Q: The target is a DNA alkylation repair enzyme: MANQIISDIRQALIDSADEKTKAGSDRYHKPGEAPKVHGVRMGEVSKIGKYGLQQIKHLPKQKIFDLCEELWKSGYLEEAVIACTWAESLHKQFEPADFKIFEHWVYDYLTNWADTDTLCNHTIGEFVMMYPEYISELKKWAKSEKRLVRRAAAVTLIIPARKGMFLKDVFEIADILLLDKDDLVQKGYGWVLKAASMSESTAASKKADPEIRKKHLNAVFNYVMSKKSVMPRTAFRYAIEKMPADLRAEAMKK

The starting nanobody, numbered sequentially rather than by an antibody scheme, is: AVQLQASGGGFVQPGGSLRLSCAASGFTDSIRAMGWFRQAPGKEREFVSYIYVIIGLAYYEDSVKGRFTISRDNSKNTVYLQMNSLRAEDTATYYCAAKTRYSTKRFEFGYWGQGTQVTVSS

Modelled complex:
């Protein structure tokens, strides 16, 4: 029964593929870095995944994670997206030991920035908000030989940073990645700095507060200006992209 | 022996309803999808609806969306087609079909039933 679900998911993806979607899927990746795809629009991928989830949501968490791993093993981006959707649906059941499973997926299955961001932004981002002690493991990821693992270290904190969480850890990860020559890593830590600069709230209060926004914006601005002479242009431009025009103008001087 | 036994056809007035059934038996390979196709006299066979039997995801030809509903009962290896708001254009022989293998062609079904007649006329 469980293996039949994976088989039906794959057949539904194959049946829903269209040439236009498949041909367009690699335009956002460098040559040779495009994901392996069936060619299915993300709305249809989500629909297929939700129907599959309805059949398995009664199973123990570990059984659902085993099915997620079968999807990851195929290397198809749409299957990775479904695996992430299923894993995220279990967020209320996350336990500290689950980090080992997520880390295994990060080290062994990531092949492009799209699957990396899908896994890290929501699934692992939610996990580290529940269990902040695992942020120390993200700092180990930031030192990995694998470029997508280094990117994962940064992009895992995007959603928490947007909520005003972990600002010190965001800067520490940015410090580890600061001189990274990889384009995807530079964009990754630039993006999390951007997210931190936009935060108007904290974990304790979800209500927007101009003083909280001002504090976070100033902290990120001061950070990027202190690193300006050595920070790669790509990361710097990402980090300041959504700052107020006067701060962006000052950052761009000379 | 592999069989797809279709039933539930009949005569109905426009605006009426019918429910078709298709029971699968004798399959040694797992059924992936089951569905319905129809053929009116002098016309080519056309897709109506199919369902992935485990995940329950269904697809419909545009002209039947909102009027026809396919469902399954896996305990009986049976699919159903509830046909509401029937029109004269729905008159056809309705064939049940099953797919057991991966295919790169969406409507390539390897197994076919005998069909059941649906006639919509005042």
């Amino acid at each position: 029964m469980a293996n039949q679900i994976i088989s039906d998911i794959r057949q539904a993806l194959i049946d829903s593929a269209d040439e236009k979607t498949k041909a367009g899927s690699d335009r956002y990746h460098k040559p040779g870095e495009a994901p392996k795809v069936h060619g299915v629009r993300m709305g249809e991928v989500s629909k297929i995944g939700k129907y599959g989830l309805q059949q398995i949501k009664h199973l123990p968490k570990q059984k659902i994670f085993d099915l997620c791993e079968e999807l990851w093993k195929s290397g198809y981006l749409e299957e990775a997206v479904i695996a992430c959707t299923w894993a995220e649906s279990l967020h209320k059941q996350f336990e500290p030991a689950d980090f080992k499973i997520f880390e295994h997926w990060v080290y062994d299955y990531l092949t492009n920035w799209a699957d990396t961001d899908t896994l890290c932004n929501h699934t692992i981002g939610e996990f580290v908000m529940m269990y902040p002690e695992y942020i120390s493991e993200l700092k180990k990821w930031a030192k990995s030989e694998k470029r997508l693992v280094r990117r994962a270290a940064a992009v895992t904190l995007i959603i928490p940073a947007r909520k005003g969480m972990f600002l010190k850890d965001v800067f520490e990860i940015a410090d580890i990645l600061l001189l990274d020559k990889d384009d995807l890593v530079q964009k990754g830590y630039g993006w999390v700095l951007k997210a931190a600069s936009m935060s108007e709230s904290t974990a304790a209060s979800k209500k927007a507060d101009p003083e909280i926004r001002k504090k976070h914006l100033n902290a990120v601005f001061n950070y990027v200006m202190s690193k300006k002479s050595v920070m790669p242009r790509t990361a710097f431009r990402y980090a300041i992209e959504k700052m107020p025009a006067d701060l962006r103008a000052e950052a761009m001087k000379k | 022996a592999v069989q797809l036994q279709a039933s539930g056809g009949g005569f109905v007035q426009p605006g009426g309803s019918l429910r078709l059934s298709c029971a699968a038996s004798g399959f040694t390979d797992s059924i992936r999808a089951m569905g319905w196709f129809r053929q009116a006299p002098g016309k080519e066979r056309e897709f109506v609806s199919y369902i992935y039997v485990i995940i329950g995801l269904a697809y419909y030809e545009d002209s039947v969306k909102g009027r026809f509903t396919i469902s399954r009962d896996n305990s009986k290896n049976t699919v159903y087609l509830q046909m509401n708001s029937l029109r004269a254009e729905d008159t056809a022989t309705y064939y049940c079909a099953a797919k057991t293998r991966y295919s790169t062609k969406r409507f390539e079904f390897g197994y076919w039933g005998q069909g059941t007649q649906v006639t919509v006329s005042s």

A: All structures and binding effects here are computed predictions, untested by experiment.

Q: Can I order Arg32→Tyr with Tyr102→Gln without worrying about losing binding?

A: Yes, predicted binding holds steady. In CDR1, position 32 trades a hydrogen bond to target Ser7 for packing against Ser7 and Gln11. In CDR3, the smaller Gln102 still meets target Gln11 and Ile14 but loses Ser7 and Arg10. Gains and losses may cancel, and the starting design remains the parent sequence.

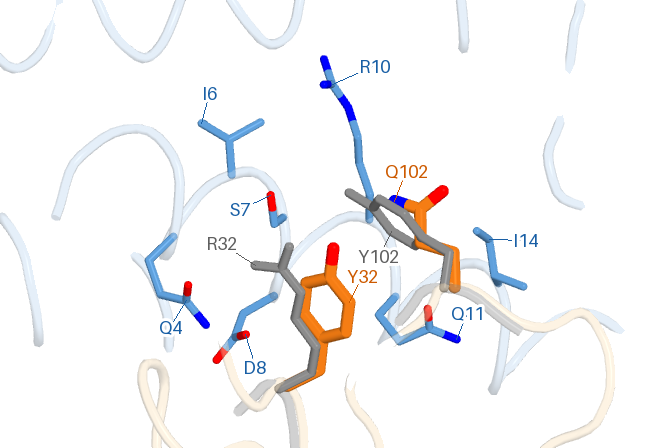
Arg32→Tyr and Tyr102→Gln, with old side chains gray, new ones orange, and target residues including Ser7, Gln11 and Ile14 blue. The close-ups each come from a single predicted structure, whose polar contacts are dashed; a bond that most other predictions lack is treated as absent in the text.

Q: How does Arg32→Phe compare with the parent sequence in affinity?

A: It is predicted to outperform it. The hydrogen bond to target Ser7 goes, and the ring lies against Asp8, Gln11, Ala12 and Asp15, along one helix face. A flat, nonpolar side chain may cover this surface better than flexible arginine. Binder Arg101 also gains a salt bridge to target Asp8. The substitution is carried forward.

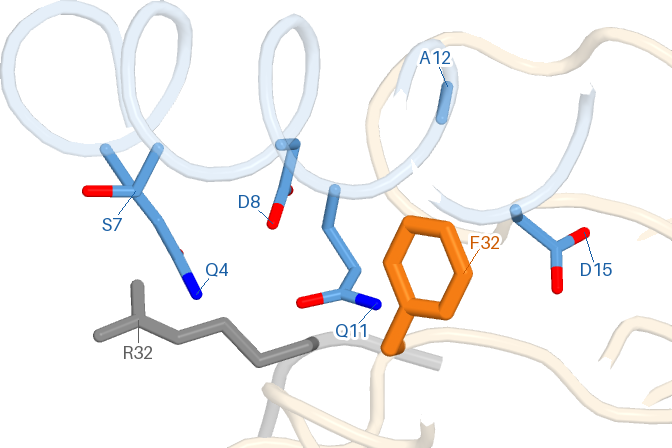
Arg32→Phe beside target Ser7, Asp8, Gln11, Ala12 and Asp15.

Q: What would you expect Ile55→Arg with Tyr59→Val to do to binding?

A: I would expect a large loss. In the parent's CDR2, Ile55 rests against target Tyr51 and Gly52, while Tyr59 hydrogen-bonds to target Glu44. Valine cannot make that bond, and arginine brings charge to a packing site. Either could hurt, but this candidate cannot be placed reliably, so its contacts are unknown. Neither substitution is kept.

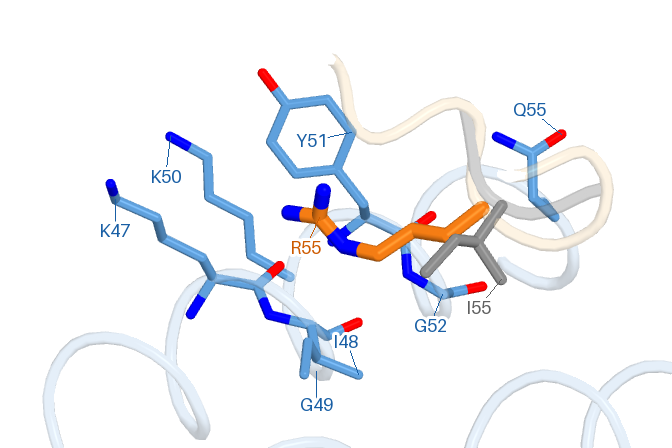
Ile55→Arg laid onto the earlier design's pose, near target Tyr51, Gly52 and Gln55.

Q: Does Tyr52→Asn with Ile54→Tyr make this a weaker binder?

A: Yes, far weaker by prediction. In the parent, Tyr52 covers target Ala12 and hydrogen-bonds to Asp15, while Ile54 meets target Gln4 and Asp8. Asparagine offers less packing surface and tyrosine may crowd position 54, but no dependable binding geometry emerges to confirm either idea. The parent stays.

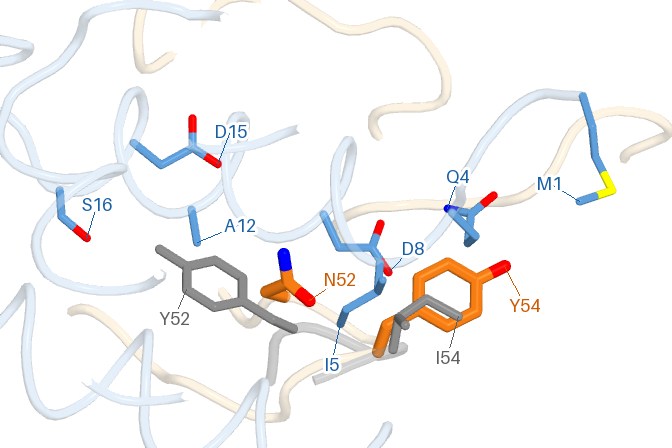
Tyr52→Asn and Ile54→Tyr near target Gln4, Asp8, Ala12 and Asp15.

Q: Can I make Ser103→Thr without losing binding?

A: No, binding is predicted to drop. Both residues hydrogen-bond through their backbone to target Gln11. Elsewhere, packing rearranges and binder Arg101 loses its salt bridge to target Asp8, so the branched threonine may disturb CDR3. Serine stays.

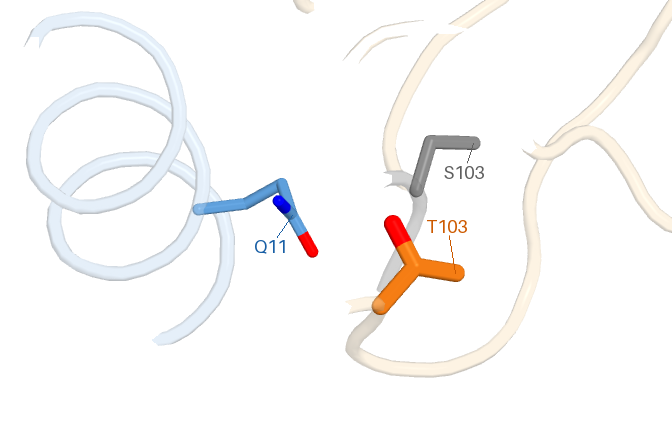
Ser103→Thr beside target Gln11.

Q: How does the candidate with Tyr52→Phe and Ile54→Leu compare with the parent sequence?

A: Its predicted affinity falls short. Phe52 lies against target Asp8, Gln11 and Ala12 but cannot hydrogen-bond to Asp15. Position 54 moves from target Gln4 and Asp8 to Met1, Gln4 and Ile5, and binder Tyr59 loses target Glu44. This candidate alone cannot separate the two effects, and it is set aside.

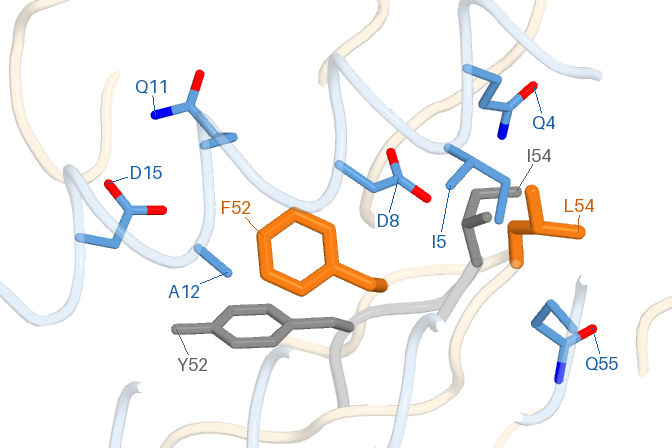
Tyr52→Phe and Ile54→Leu near target Gln4, Ile5, Ala12 and Asp15.

Q: What, if anything, should Lys99→Arg with Tyr102→Ser do to binding?

A: They are expected to strengthen it. Arg99 preserves the salt bridge to target Asp15, while Ser102 loses the backbone hydrogen bond to target Gln11 and finds no lasting partner. Binder Arg72 gains a hydrogen bond to target Gln55. Arginine's broad charged group may suit Asp15, but neither substitution can take sole credit. Both are carried forward.

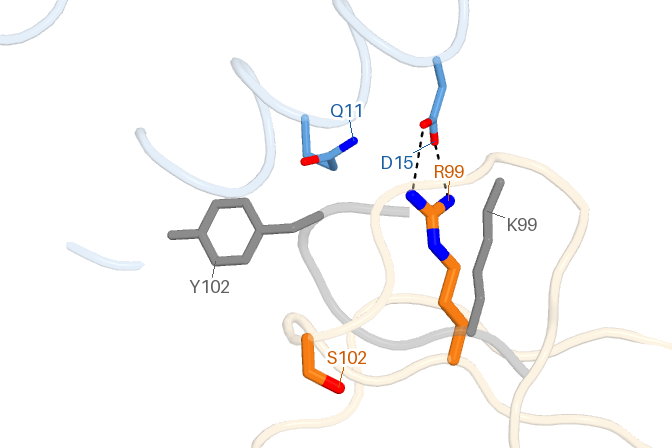
Lys99→Arg and Tyr102→Ser with target Gln11 and Asp15.

Q: Does Tyr52→Phe alone weaken the binder?

A: Yes, modelled binding is much weaker. The ring still contacts target Ala12 and lies against Asp15, but the hydrogen bond to Asp15 disappears. Since only a hydroxyl is removed, that bond probably matters greatly. Tyr52 stays.

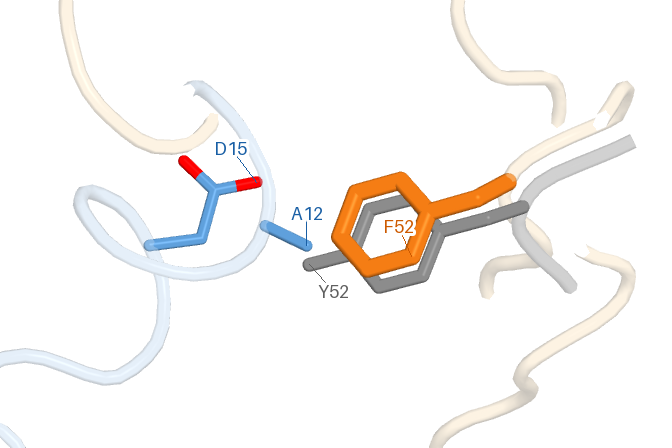
Tyr52→Phe beside target Ala12 and Asp15.

Q: Can I order Ile54→Ala without sacrificing binding?

A: Yes, binding is expected to stay about level. Ile54 sits against target Met1 and Asp8, whereas alanine only grazes Asp8 and Gln55. Isoleucine's packing may add little, or new contacts may compensate, including a backbone hydrogen bond from binder Thr104 to target Gln11. The parent sequence is unchanged.

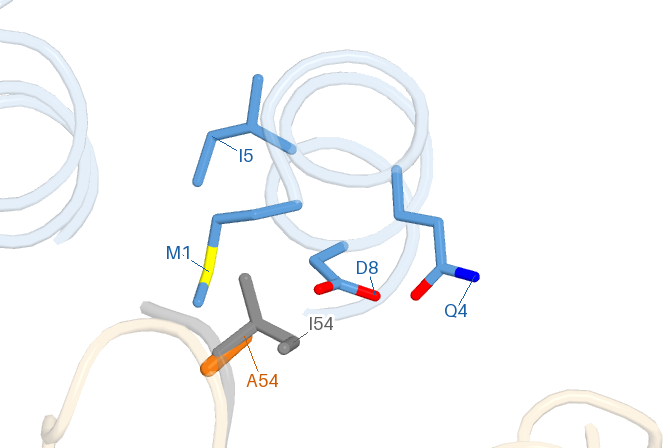
Ile54→Ala near target Met1, Gln4, Ile5 and Asp8.

Q: How does Leu57→His compare with the parent in affinity?

A: It falls short in the prediction. Histidine keeps leucine's contacts with target Lys47, Ile48 and Tyr51 and adds a hydrogen bond to Glu44. That patch offers mostly nonpolar surface, so burying a polar ring may cost more than the bond returns. Leu57 stays.

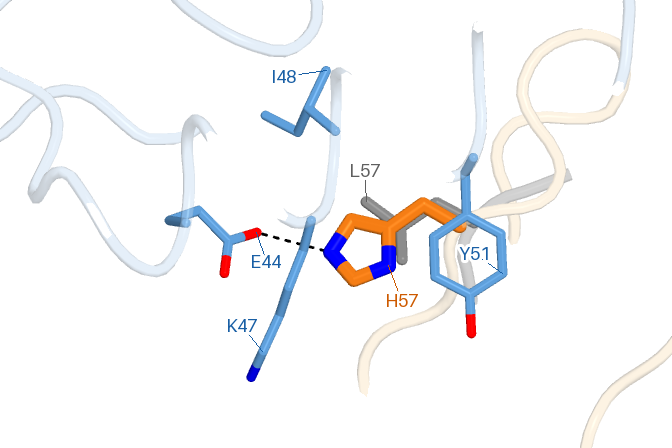
Leu57→His with target Glu44, Lys47, Ile48 and Tyr51.

Q: What would you expect from Leu57→Phe?

A: A sharp fall in predicted binding. Phenylalanine meets the same three target residues, although binder Tyr59 stops packing against target Glu44. The contacts hardly explain so large a loss. Since both rings fare worse, leucine's shape probably matters as well as its hydrophobicity, and it is retained.

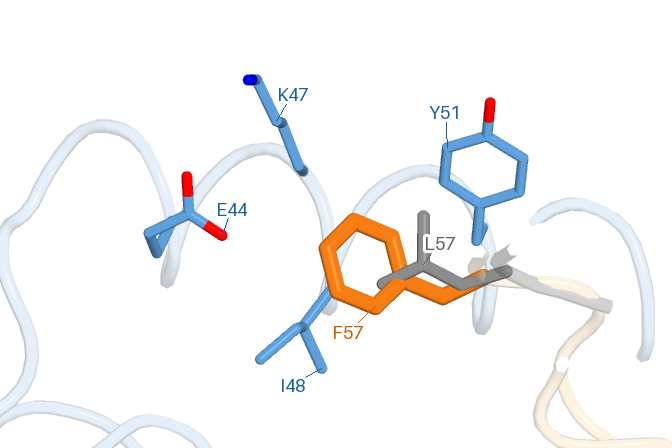
Leu57→Phe with target Glu44, Lys47, Ile48 and Tyr51.

Q: Does Ile54→Leu alone make this a weaker binder?

A: No, a stronger one by prediction. Its packing moves from target Met1 and Asp8 to Gln4, Ile5 and Asp8. Branching farther from the backbone may help it reach the nonpolar Ile5. This suggests that Tyr52→Phe was the liability when the two were paired. Leu54 joins the parent sequence.

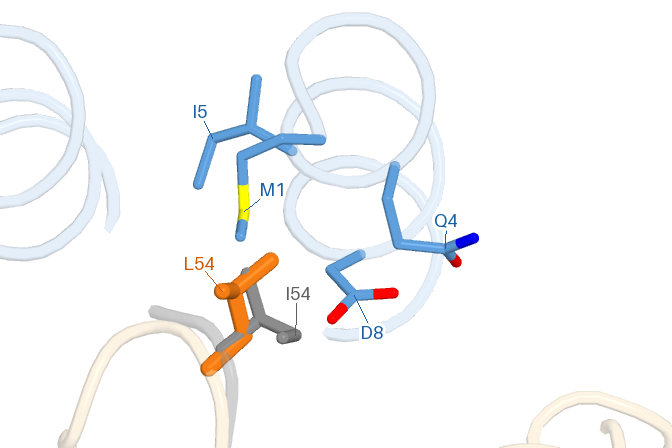
Ile54→Leu near target Met1, Gln4, Ile5 and Asp8.

Q: Can I combine Ile55→Met and Gly56→Ala without losing binding?

A: Yes, computed binding holds steady. Met55 keeps target Tyr51 and Gly52 and also reaches Ile5, Asp8 and Ile9, while binder Leu54 loses Asp8. Position 56 only brushes target Tyr51 either way. The wider contact brings no clear gain, so the parent stays.

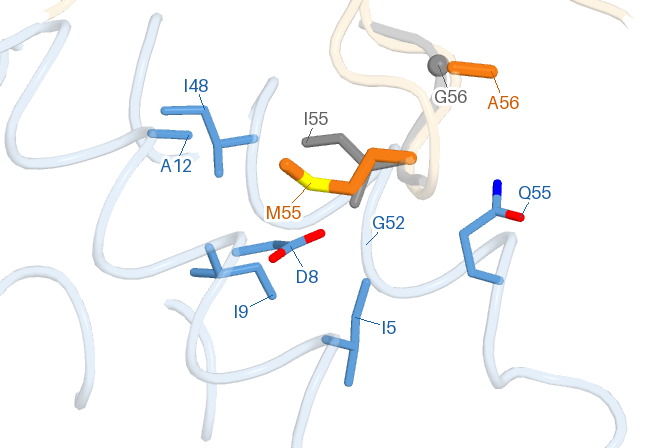
Ile55→Met and Gly56→Ala near target Ile5, Asp8, Ile9 and Gly52.

Q: How does the Phe32→Tyr candidate measure up to the parent sequence?

A: Its modelled affinity is lower. The ring still lies against target Asp8 and Gln11, and hydrogen bonds form to the backbone of Asp8 and Ala12. Helical backbone groups generally have partners already, so these bonds may not repay stripping water from the hydroxyl. Phe32 stays.

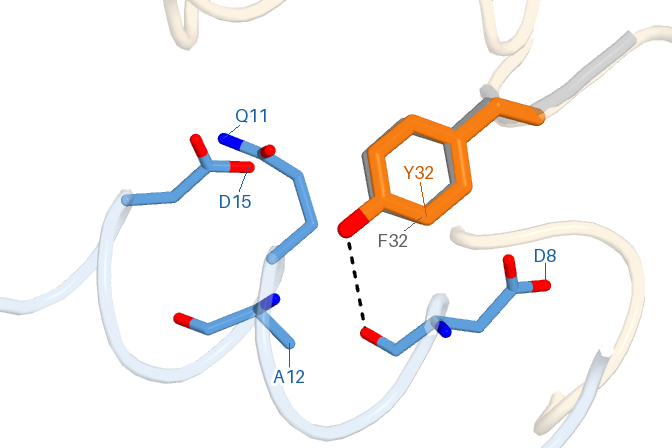
Phe32→Tyr beside target Asp8, Gln11, Ala12 and Asp15.

Q: What should Phe32→Thr with Tyr52→Asn do to binding strength?

A: They are predicted to weaken it greatly. Thr32 loses the packing against target Asp8 and Gln11. Asn52 still hydrogen-bonds to target Asp15 but no longer covers Ala12, and the nanobody shifts position. That bond apparently is not enough with both rings gone. Neither substitution is kept.

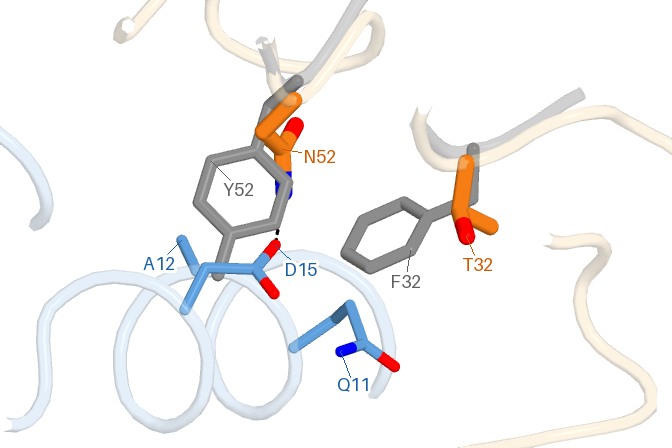
Phe32→Thr and Tyr52→Asn near target Gln11, Ala12 and Asp15, with the old binder laid onto the new pose.

Q: Does Ile55→Leu weaken binding?

A: No, predicted binding is essentially unchanged. Leucine exchanges target Tyr51 and Gly52 for Ile5, Asp8 and Ile9, and its backbone hydrogen-bonds to target Gln55. One patch seems about as useful as the other, and Ile55 stays.

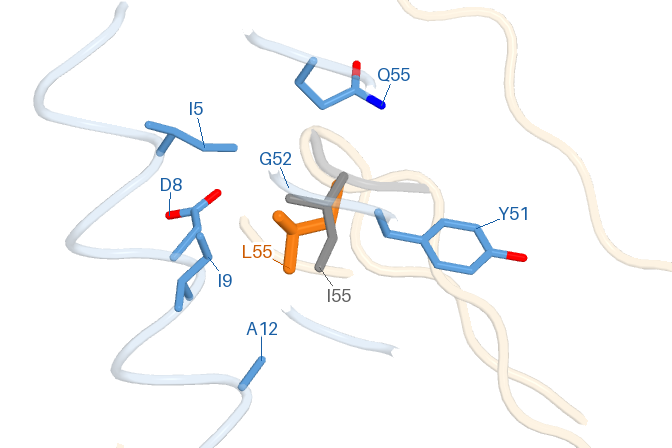
Ile55→Leu among target Ile5, Asp8, Ile9, Tyr51 and Gly52.

Q: Which candidate ranks best overall?

A: The one carrying Arg32→Phe, Ile54→Leu, Lys99→Arg and Tyr102→Ser. It is predicted to bind far better than the start, with a confidently modelled interface.

Its sequence is: AVQLQASGGGFVQPGGSLRLSCAASGFTDSIFAMGWFRQAPGKEREFVSYIYVLIGLAYYEDSVKGRFTISRDNSKNTVYLQMNSLRAEDTATYYCAARTRSSTKRFEFGYWGQGTQVTVSS

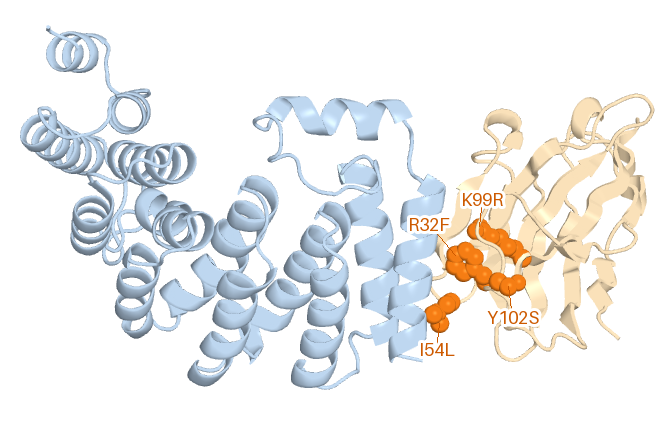
The whole final complex, with the target pale blue, the binder pale orange and side chains that differ from the start as orange spheres.

Q: What does this target want from a binder?

A: The predictions favor well-fitted packing along two helices, anchored by polar contacts to acidic residues. On the helix bearing target Asp8 and Asp15, they favor phenylalanine at binder position 32, leucine at 54 and tyrosine at 52, whose hydroxyl reaches Asp15. Binder Arg99 and Arg101 form salt bridges to Asp15 and Asp8 respectively, and binder Arg106 hydrogen-bonds to the backbone of Asp15, though no candidate isolates these arginines' contributions.

On the other helix, they favor binder Leu57 against target Lys47, Ile48 and Tyr51, with binder Tyr59 hydrogen-bonding to Glu44. Binder position 55 accepts several nonpolar side chains.

The predictions argue against removing the hydroxyl at 52, adding one to Phe32, placing a ring at 57 or putting threonine at 103. Extra contacts alone do not reliably improve predicted binding; shape and polarity appear to matter more.